Biochemist: The target is acyl carrier protein from Burkholderia.

Target sequence: MELSEAQATTEHRVKTIIREQLCISNPAIDNGASFQTDLGADSLDIVEMTMTLEDEFGFEIPDSKMLQLTTVQSVIDYCAANAGKVPA

Starting minibinder sequence: SPAATPAILKGLIEAYKEALKQQKAAGGRAKHSAAEIREGVKGALEVLESNEPSEDVIERMIDHLRPYMPPDVVARARREMYEALRAHQ

Folding the sequences together gives this model.
Amino acid sequence: MELSEAQATTEHRVKTIIREQLCISNPAIDNGASFQTDLGADSLDIVEMTMTLEDEFGFEIPDSKMLQLTTVQSVIDYCAANAGKVPA
Amino acid sequence: SPAATPAILKGLIEAYKEALKQQKAAGGRAKHSAAEIREGVKGALEVLESNEPSEDVIERMIDHLRPYMPPDVVARARREMYEALRAHQ
Repeated sequence: MELSEAQATTEHRVKTIIREQLCISNPAIDNGASFQTDLGADSLDIVEMTMTLEDEFGFEIPDSKMLQLTTVQSVIDYCAANAGKVPA
Repeated sequence: SPAATPAILKGLIEAYKEALKQQKAAGGRAKHSAAEIREGVKGALEVLESNEPSEDVIERMIDHLRPYMPPDVVARARREMYEALRAHQ
């Protein structure tokens, strides 16, 4: 199956950040996994991860959107849609 | 009113982000580690999650932050939390 190069790169970058933030040694992270329910993240992990994602991709994630991005796939999709935007 | 909780949480999150940014900028001169700041924020978060918003709850949250954050960050957080509380009364 082919994935777009941009989506595959975004997925890799996002998962690297998630593994490092949550101290996950398993290289396979299910894209449907919930950060809090499935991956054991607390609210502060989400904030720190979000800040790292903003730095990595060069955009801001509004706090209201951060609370809506509850799964790995949702973060990948958001980052792919917003990568390379100039910060307001 | 429980309606104020999301806005008060937003103020806490903004304070945490700003405290971490200032801690990183200070480097070896930072007065508190990122871990210490995180522990203060965890304490404030537990107060907010266990109680309906009120002026007393806000002050208890601020007491958790004050030892570990720059005074300007704490003052702004406090002001924003009170504004959020009053907006939902």

Structural biologist: Every structure and effect on binding here is a computed prediction, presumably reasonable but not measured.

Biochemist: Hypothetically, would swapping Ile13→Val and Leu20→Ile in the binder make it worse or better at binding?

Structural biologist: Neither, by prediction, so the starting design remains our baseline. On binder helix 1, Ile13 rests against the target's Val47, and Leu20 against its Met51. Both swaps keep hydrophobic side chains, but the variant has no reliable placement from which to read new contacts.

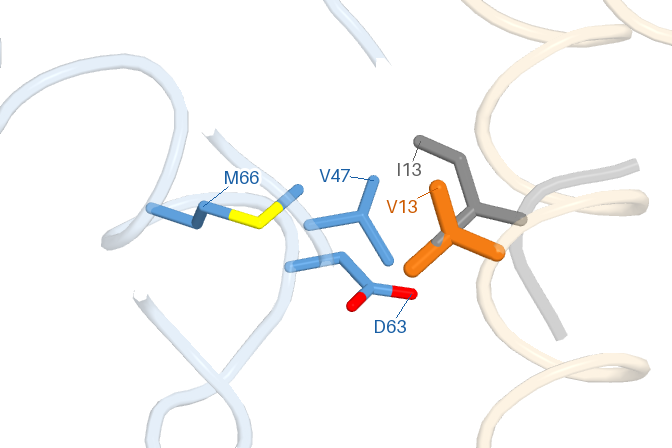
Ile13→Val near target Val47, Asp63 and Met66, with the old side chain gray, the new one orange and target residues blue. Only one of the repeated predictions is pictured each time, with dashes for its possible hydrogen bonds; the text goes by what most predictions agree on, which may be fewer bonds.

Biochemist: What's the binding verdict on Tyr16→Asn with Arg38→Trp?

Structural biologist: Unfavorable: weaker predicted binding. Tyr16, on helix 1, lies over target Leu44, Val47 and Glu48 and hydrogen-bonds to that glutamate. Arg38, on helix 2, forms salt bridges with target Asp42, Asp45 and Glu48. The new pose is uncertain, but losing either the tyrosine ring or the positive charge could be costly.

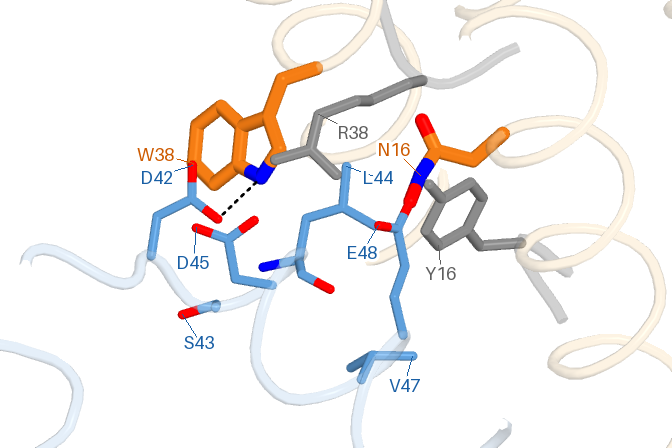
Arg38→Trp and Tyr16→Asn, with target Asp42, Leu44, Asp45, Val47 and Glu48.

Biochemist: Is the variant with Arg38→Ala and Glu49→Asp a stronger binder than the baseline, or a weaker one?

Structural biologist: A weaker one in the prediction, with no dependable pose. Binder Glu49, on helix 2, has no consistent target contact, so I suspect position 38, where alanine offers the target's acidic cluster neither reach nor charge.

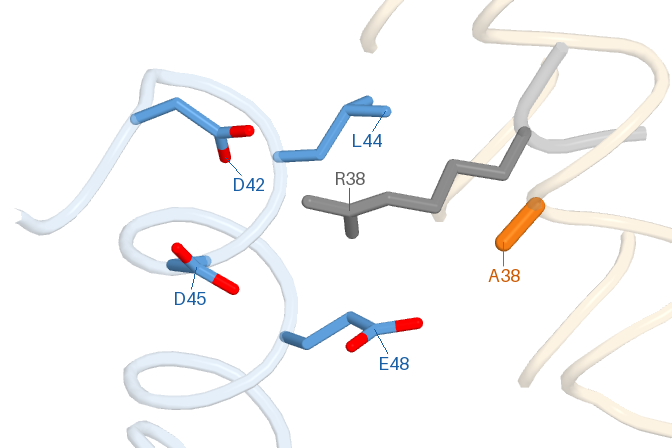
Arg38→Ala, with target Asp42, Leu44, Asp45 and Glu48.

Biochemist: Assess whether Glu14→Arg with Arg38→Ile damages binding.

Structural biologist: It does; predicted binding suffers. Glu14, on helix 1, sits near the target's similarly negative Asp63, so arginine might ease repulsion there. Isoleucine, however, cannot replace Arg38's salt bridges. That loss may dominate, though the variant's contacts are unresolved.

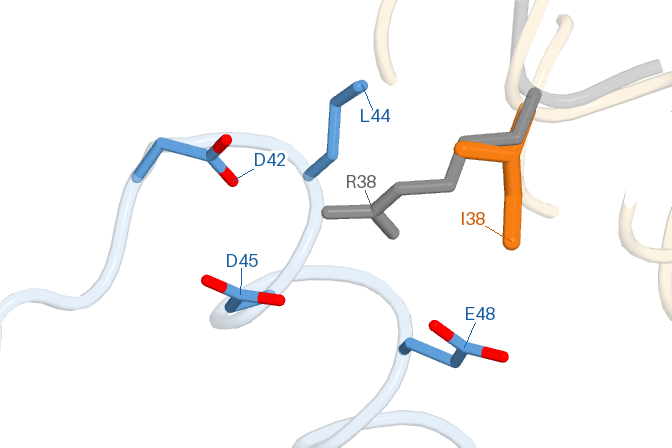
Arg38→Ile beside target Asp42, Leu44, Asp45 and Glu48.

Biochemist: Would Ala35→Glu and Tyr82→Leu make binding worse or better?

Structural biologist: Neither, as modelled, and the baseline stands. Position 35 on helix 2 and position 82 on helix 4 make no lasting contact with the target before or after, which probably explains the indifference.

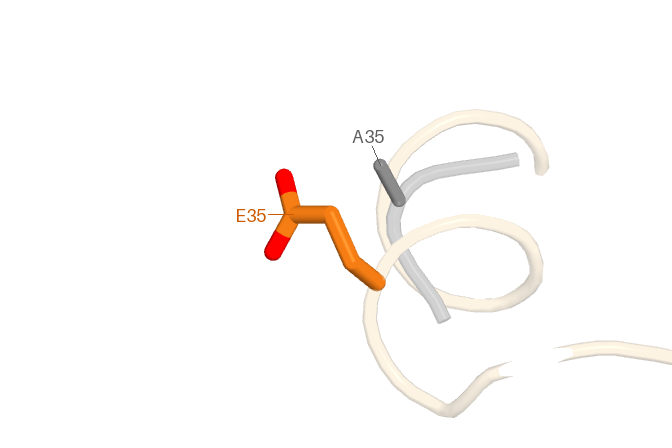
Ala35→Glu, with no target residue near enough to draw.

Biochemist: What's the verdict on Leu20→Phe plus Arg38→Pro?

Structural biologist: Unfavorable: binding is expected to weaken. Proline removes the charge facing the target's acidic cluster and, lacking a backbone amide hydrogen, may disturb helix 2. Phenylalanine adds bulk where Leu20 meets target Met51. With no trustworthy pose, I can't separate these effects.

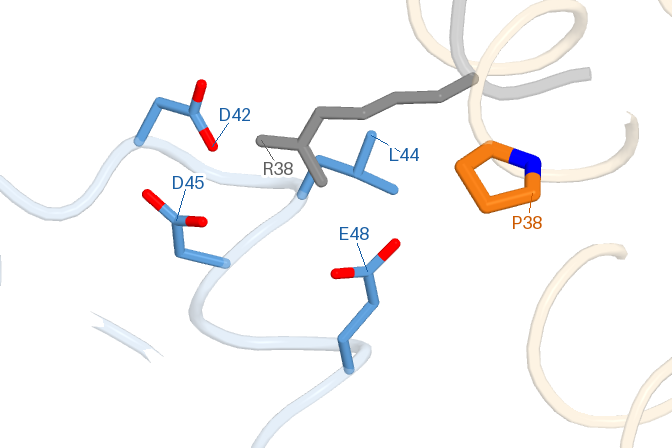
Arg38→Pro, with target Asp42, Leu44, Asp45 and Glu48.

Biochemist: Which better describes the Glu14→Ser and Lys24→Arg variant: stronger than the baseline, or weaker?

Structural biologist: Stronger, by prediction, so it becomes the baseline. Ser14 hydrogen-bonds to target Asp63, replacing a likely repulsion. Farther along helix 1, where Lys24 has no steady partner, Arg24 lies against target Met51 and forms a salt bridge with Asp55. Binder Lys17 also gains a salt bridge to target Glu54 and a hydrogen bond to the backbone of Ile61. Both swaps seem suited to this acidic surface, and either could drive the gain.

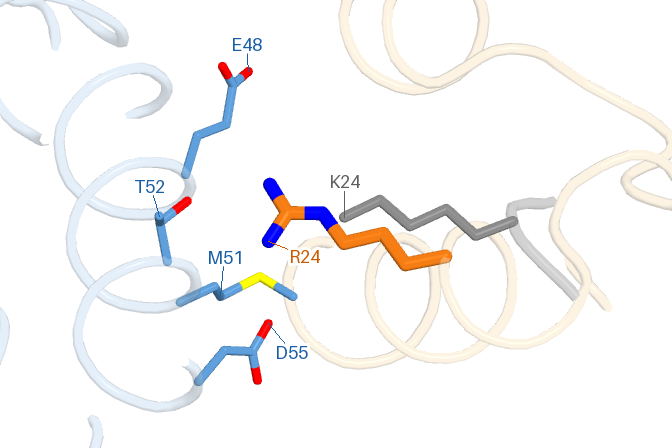
Lys24→Arg, with target Glu48, Met51, Thr52 and Asp55.

Biochemist: Does the next step, Tyr16→Leu with Val41→Met, damage binding?

Structural biologist: It does; computed binding suffers. Leu16 still meets target Val47 but gives up the tyrosine's contacts with Leu44 and Glu48, including the hydrogen bond. On helix 2, Met41 touches target Leu44 just as valine does, and binder Lys42 joins it. The visible losses point toward position 16, without isolating it.

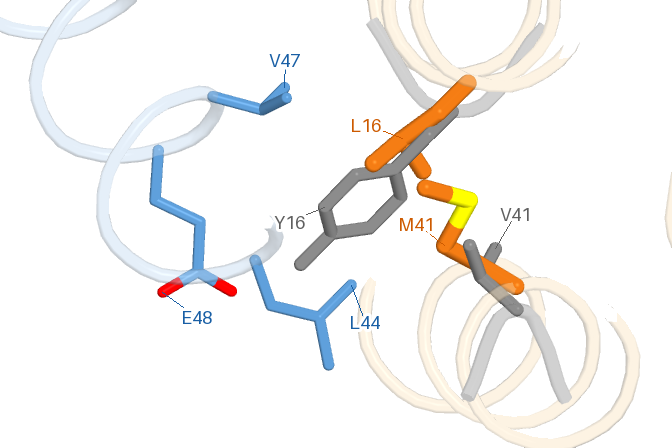
Tyr16→Leu and Val41→Met, with target Leu44, Val47 and Glu48.

Biochemist: Hypothetically, would Arg24→Gln and Arg38→Asn leave binding worse or better?

Structural biologist: Far worse, the prediction says. In the baseline, Arg24 pairs with target Asp55, and Arg38 with Asp42, Asp45 and Glu48. The variant can't be placed confidently, but neutral amides cannot form salt bridges, so both helices presumably lose an electrostatic anchor.

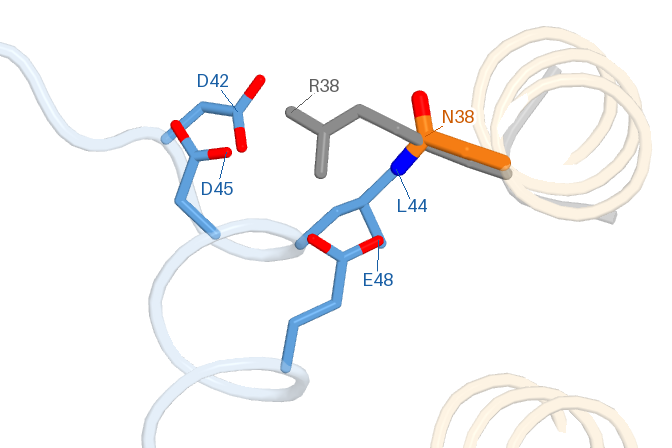
Arg38→Asn near target Asp42, Leu44, Asp45 and Glu48.

Biochemist: What's the binding verdict on Tyr16→Ile and Lys21→Tyr?

Structural biologist: Unfavorable: weaker modelled binding. Of the tyrosine's target partners, Ile16 keeps only Val47. Tyr21, on helix 1, merely grazes target Met51, which Lys21 leans on. Binder Leu20 picks up target Glu48, but binder Val41 loses Leu44. A hydrophobic side chain alone again seems insufficient at position 16.

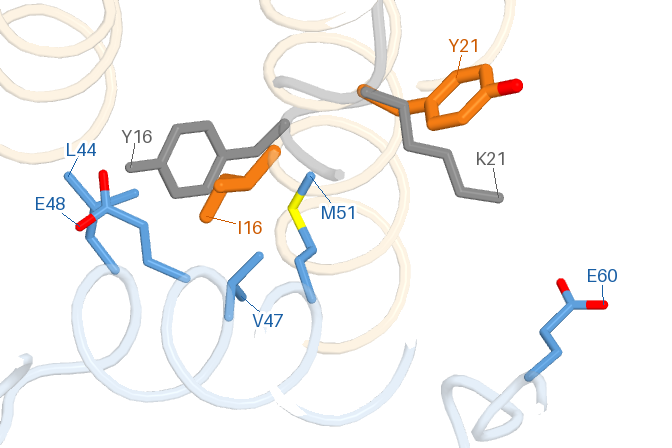
Tyr16→Ile and Lys21→Tyr, with target Leu44, Val47, Glu48, Met51 and Glu60.

Biochemist: Do Lys10→Asn and Lys17→Arg give a stronger binder or a weaker one?

Structural biologist: Neither; it is predicted to bind equivalently, so both lysines stay. Arg17 preserves the salt bridges to target Glu54 and Asp63 and the backbone hydrogen bond to Ile61, while adding contact with Val47. Either positive side chain appears to serve. Position 10, also on helix 1, goes from brushing target Asp63 and Ser64 to brushing Leu67.

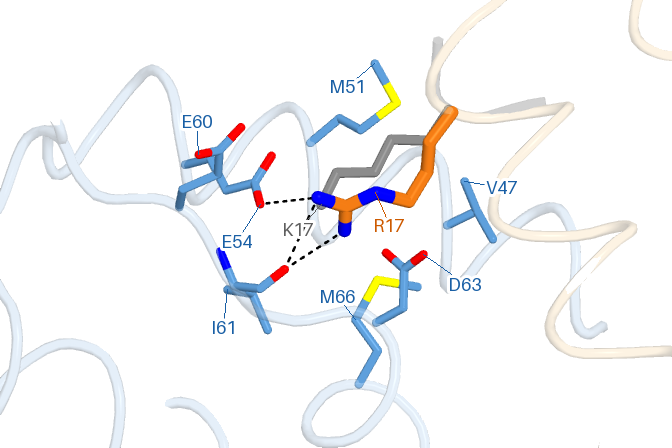
Lys17→Arg, with target Val47, Met51, Glu54, Ile61, Asp63 and Met66.

Biochemist: Assess whether Lys10→Ser with Leu20→Met harms binding.

Structural biologist: It does; predicted binding drops. Ser10 only skims target Asp63, and Met20 keeps the contact with Met51. Elsewhere, binder Ser14 loses its hydrogen bond to Asp63, and Arg38 its bridge to target Asp42. Those losses may outweigh new contacts from binder Leu45 to target Ser43 and Leu44, and from binder Glu49 to Ser43.

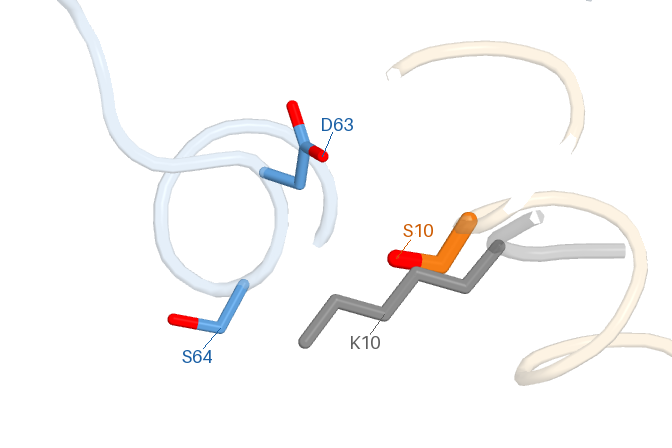
Lys10→Ser, with target Asp63 and Ser64.

Biochemist: Would Thr5→Arg with Lys21→Glu bind worse or better?

Structural biologist: Worse, as computed. Position 5 on helix 1 has no regular target partner either way. Glu21 loses the lysine's contact with target Met51, the binder shifts, and its links from Ser14 to target Asp63 and from Arg38 to Asp42 disappear. Added negative charge near an acidic surface is a plausible cause.

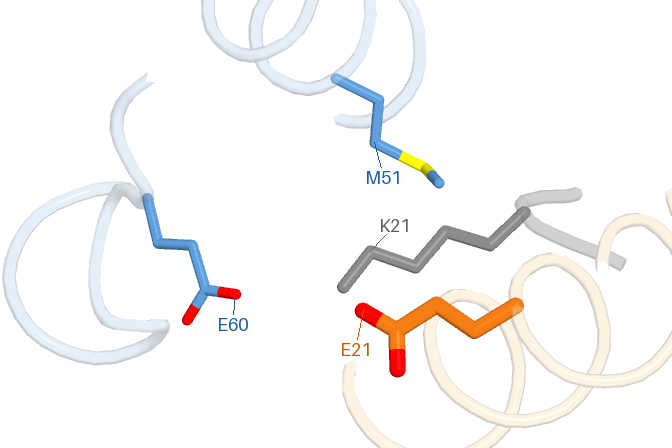
Lys21→Glu, with target Met51 and Glu60.

Biochemist: And the verdict on Ile13→Leu with Lys42→Met?

Structural biologist: Favorable: much stronger predicted binding, and both swaps enter the baseline. Leu13 keeps target Val47 and also reaches Ser43. On helix 2, Met42 settles against target Leu44, which the lysine hardly touches. Leucine branches farther from the backbone than isoleucine, and methionine is flexible and nonpolar, so both may fit this patch more snugly. Their separate shares are unknown.

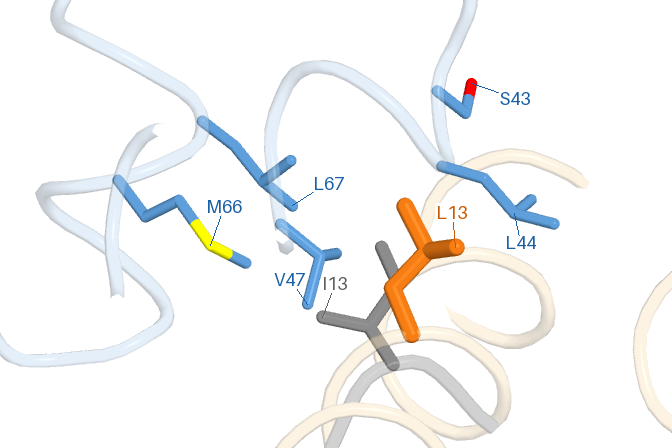
Ile13→Leu, with target Ser43, Leu44, Val47, Met66 and Leu67.

Biochemist: Is the Lys10→Leu and Val41→Ala variant stronger or weaker than that baseline?

Structural biologist: Stronger in the prediction, and both swaps carry forward. In that baseline Lys10 lies against target Asp63, Ser64 and Leu67; Leu10 does the same, and Ala41 retains target Leu44. Binder Leu13 gains target Leu67, and binder Leu45 gains Ser43. Perhaps leucine suits Leu67 better, or the smaller alanine lets its neighbors approach.

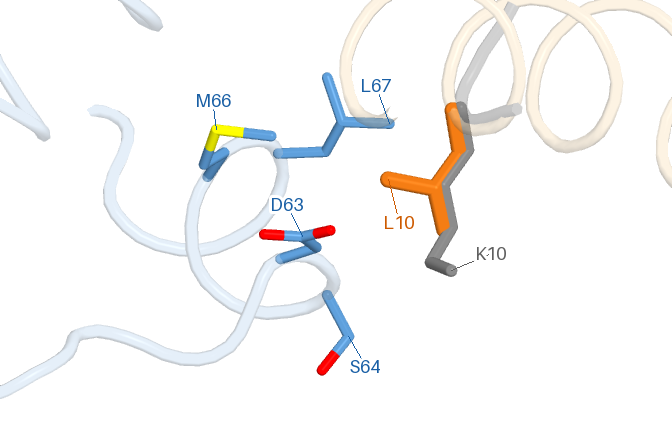
Lys10→Leu, with target Asp63, Ser64, Met66 and Leu67.

Biochemist: Does Tyr16→Asn together with Met42→Arg damage binding?

Structural biologist: It does; modelled binding suffers. Asn16 scarcely reaches target Leu44 and Val47 and lacks the hydrogen bond to Glu48, while binder Leu45 loses target Ser43. Arg42 keeps Leu44 and adds a salt bridge to target Asp42, and binder Lys17 gains target Met66, but these apparently don't compensate.

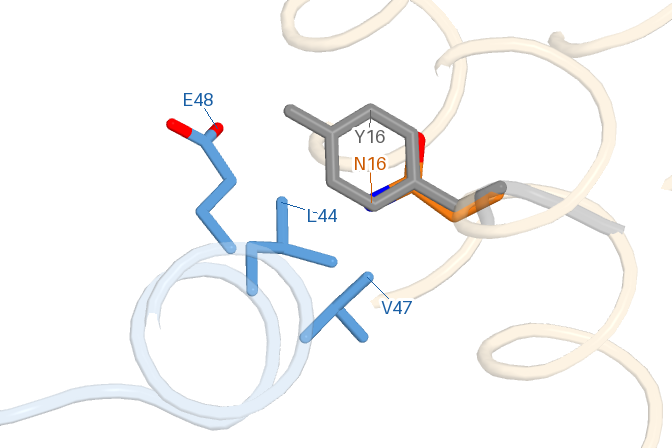
Tyr16→Asn, with target Leu44, Val47 and Glu48.

Biochemist: Hypothetically, would Leu13→Ile and Tyr16→Arg make binding worse or better?

Structural biologist: Far worse, by prediction. This step replaces a leucine touching target Ser43, Val47 and Leu67, along with the ring covering Leu44, Val47 and Glu48. Arginine could in principle pair with Glu48, but no credible pose emerges, so disrupted packing around Val47 is only an inference.

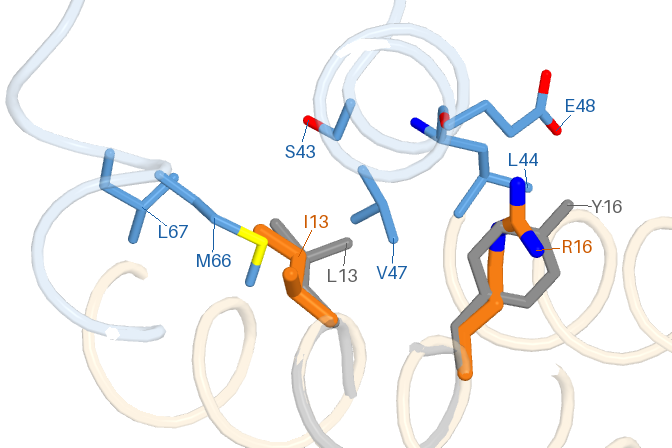
Tyr16→Arg and Leu13→Ile laid onto the baseline's pose, with target Ser43, Leu44, Val47, Glu48, Met66 and Leu67.

Biochemist: What's the binding verdict on Lys21→Arg with Met42→Ser?

Structural biologist: Indifferent: no real predicted change, so neither is kept. Lys21 only brushes target Met51 and Glu60, whereas Arg21 forms a salt bridge with Glu54. Ser42 gives up most of the contact with target Leu44. The gain and loss may cancel, or both may be small.

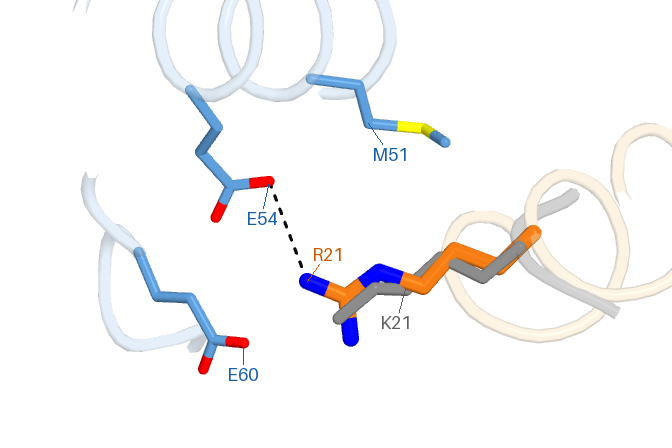
Lys21→Arg, with target Met51, Glu54 and Glu60.

Biochemist: Which design comes out best overall?

Structural biologist: The one carrying Lys10→Leu, Ile13→Leu, Glu14→Ser, Lys24→Arg, Val41→Ala and Lys42→Met. It is predicted to bind far better than the start, with a confidently modelled interface.

Its sequence: SPAATPAILLGLLSAYKEALKQQRAAGGRAKHSAAEIREGAMGALEVLESNEPSEDVIERMIDHLRPYMPPDVVARARREMYEALRAHQ

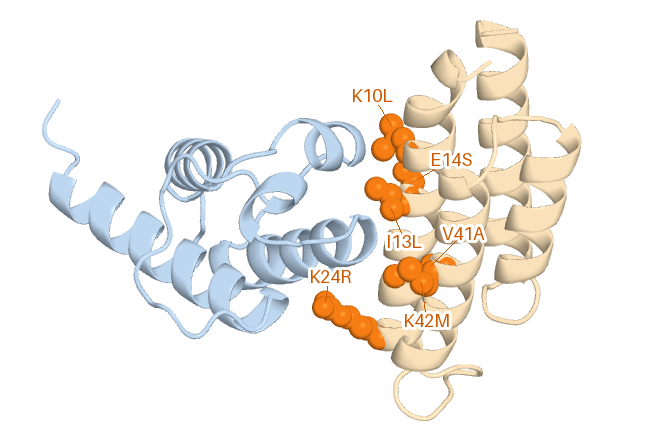
The final complex, with the target pale blue, the binder pale orange and side chains that differ from the start as orange spheres.

Biochemist: So what does this target want from a binder?

Structural biologist: The predictions favor nonpolar packing bordered by positive charge, though paired swaps leave individual contributions uncertain. On binder helix 1, leucines at 9, 10 and 13 cover target Leu67, with Leu13 also on Val47 and Leu20 on Met51. Position 16 favors tyrosine, whose ring covers target Leu44 and Val47 while it hydrogen-bonds to Glu48. On helix 2, small Ala41 and flexible Met42 meet target Leu44, and Leu45 meets Ser43.

Around that core, the predictions favor long, positive binder side chains: Arg38 for target Asp42, Asp45 and Glu48, lysine or arginine at 17 for Glu54 and Asp63, and Arg24 for Asp55. A small hydrogen-bonding residue at 14 suits target Asp63. They argue against acidic residues at binder positions 14 and 21, and against replacing Tyr16 or Arg38, since every variant lacking either is expected to bind more weakly.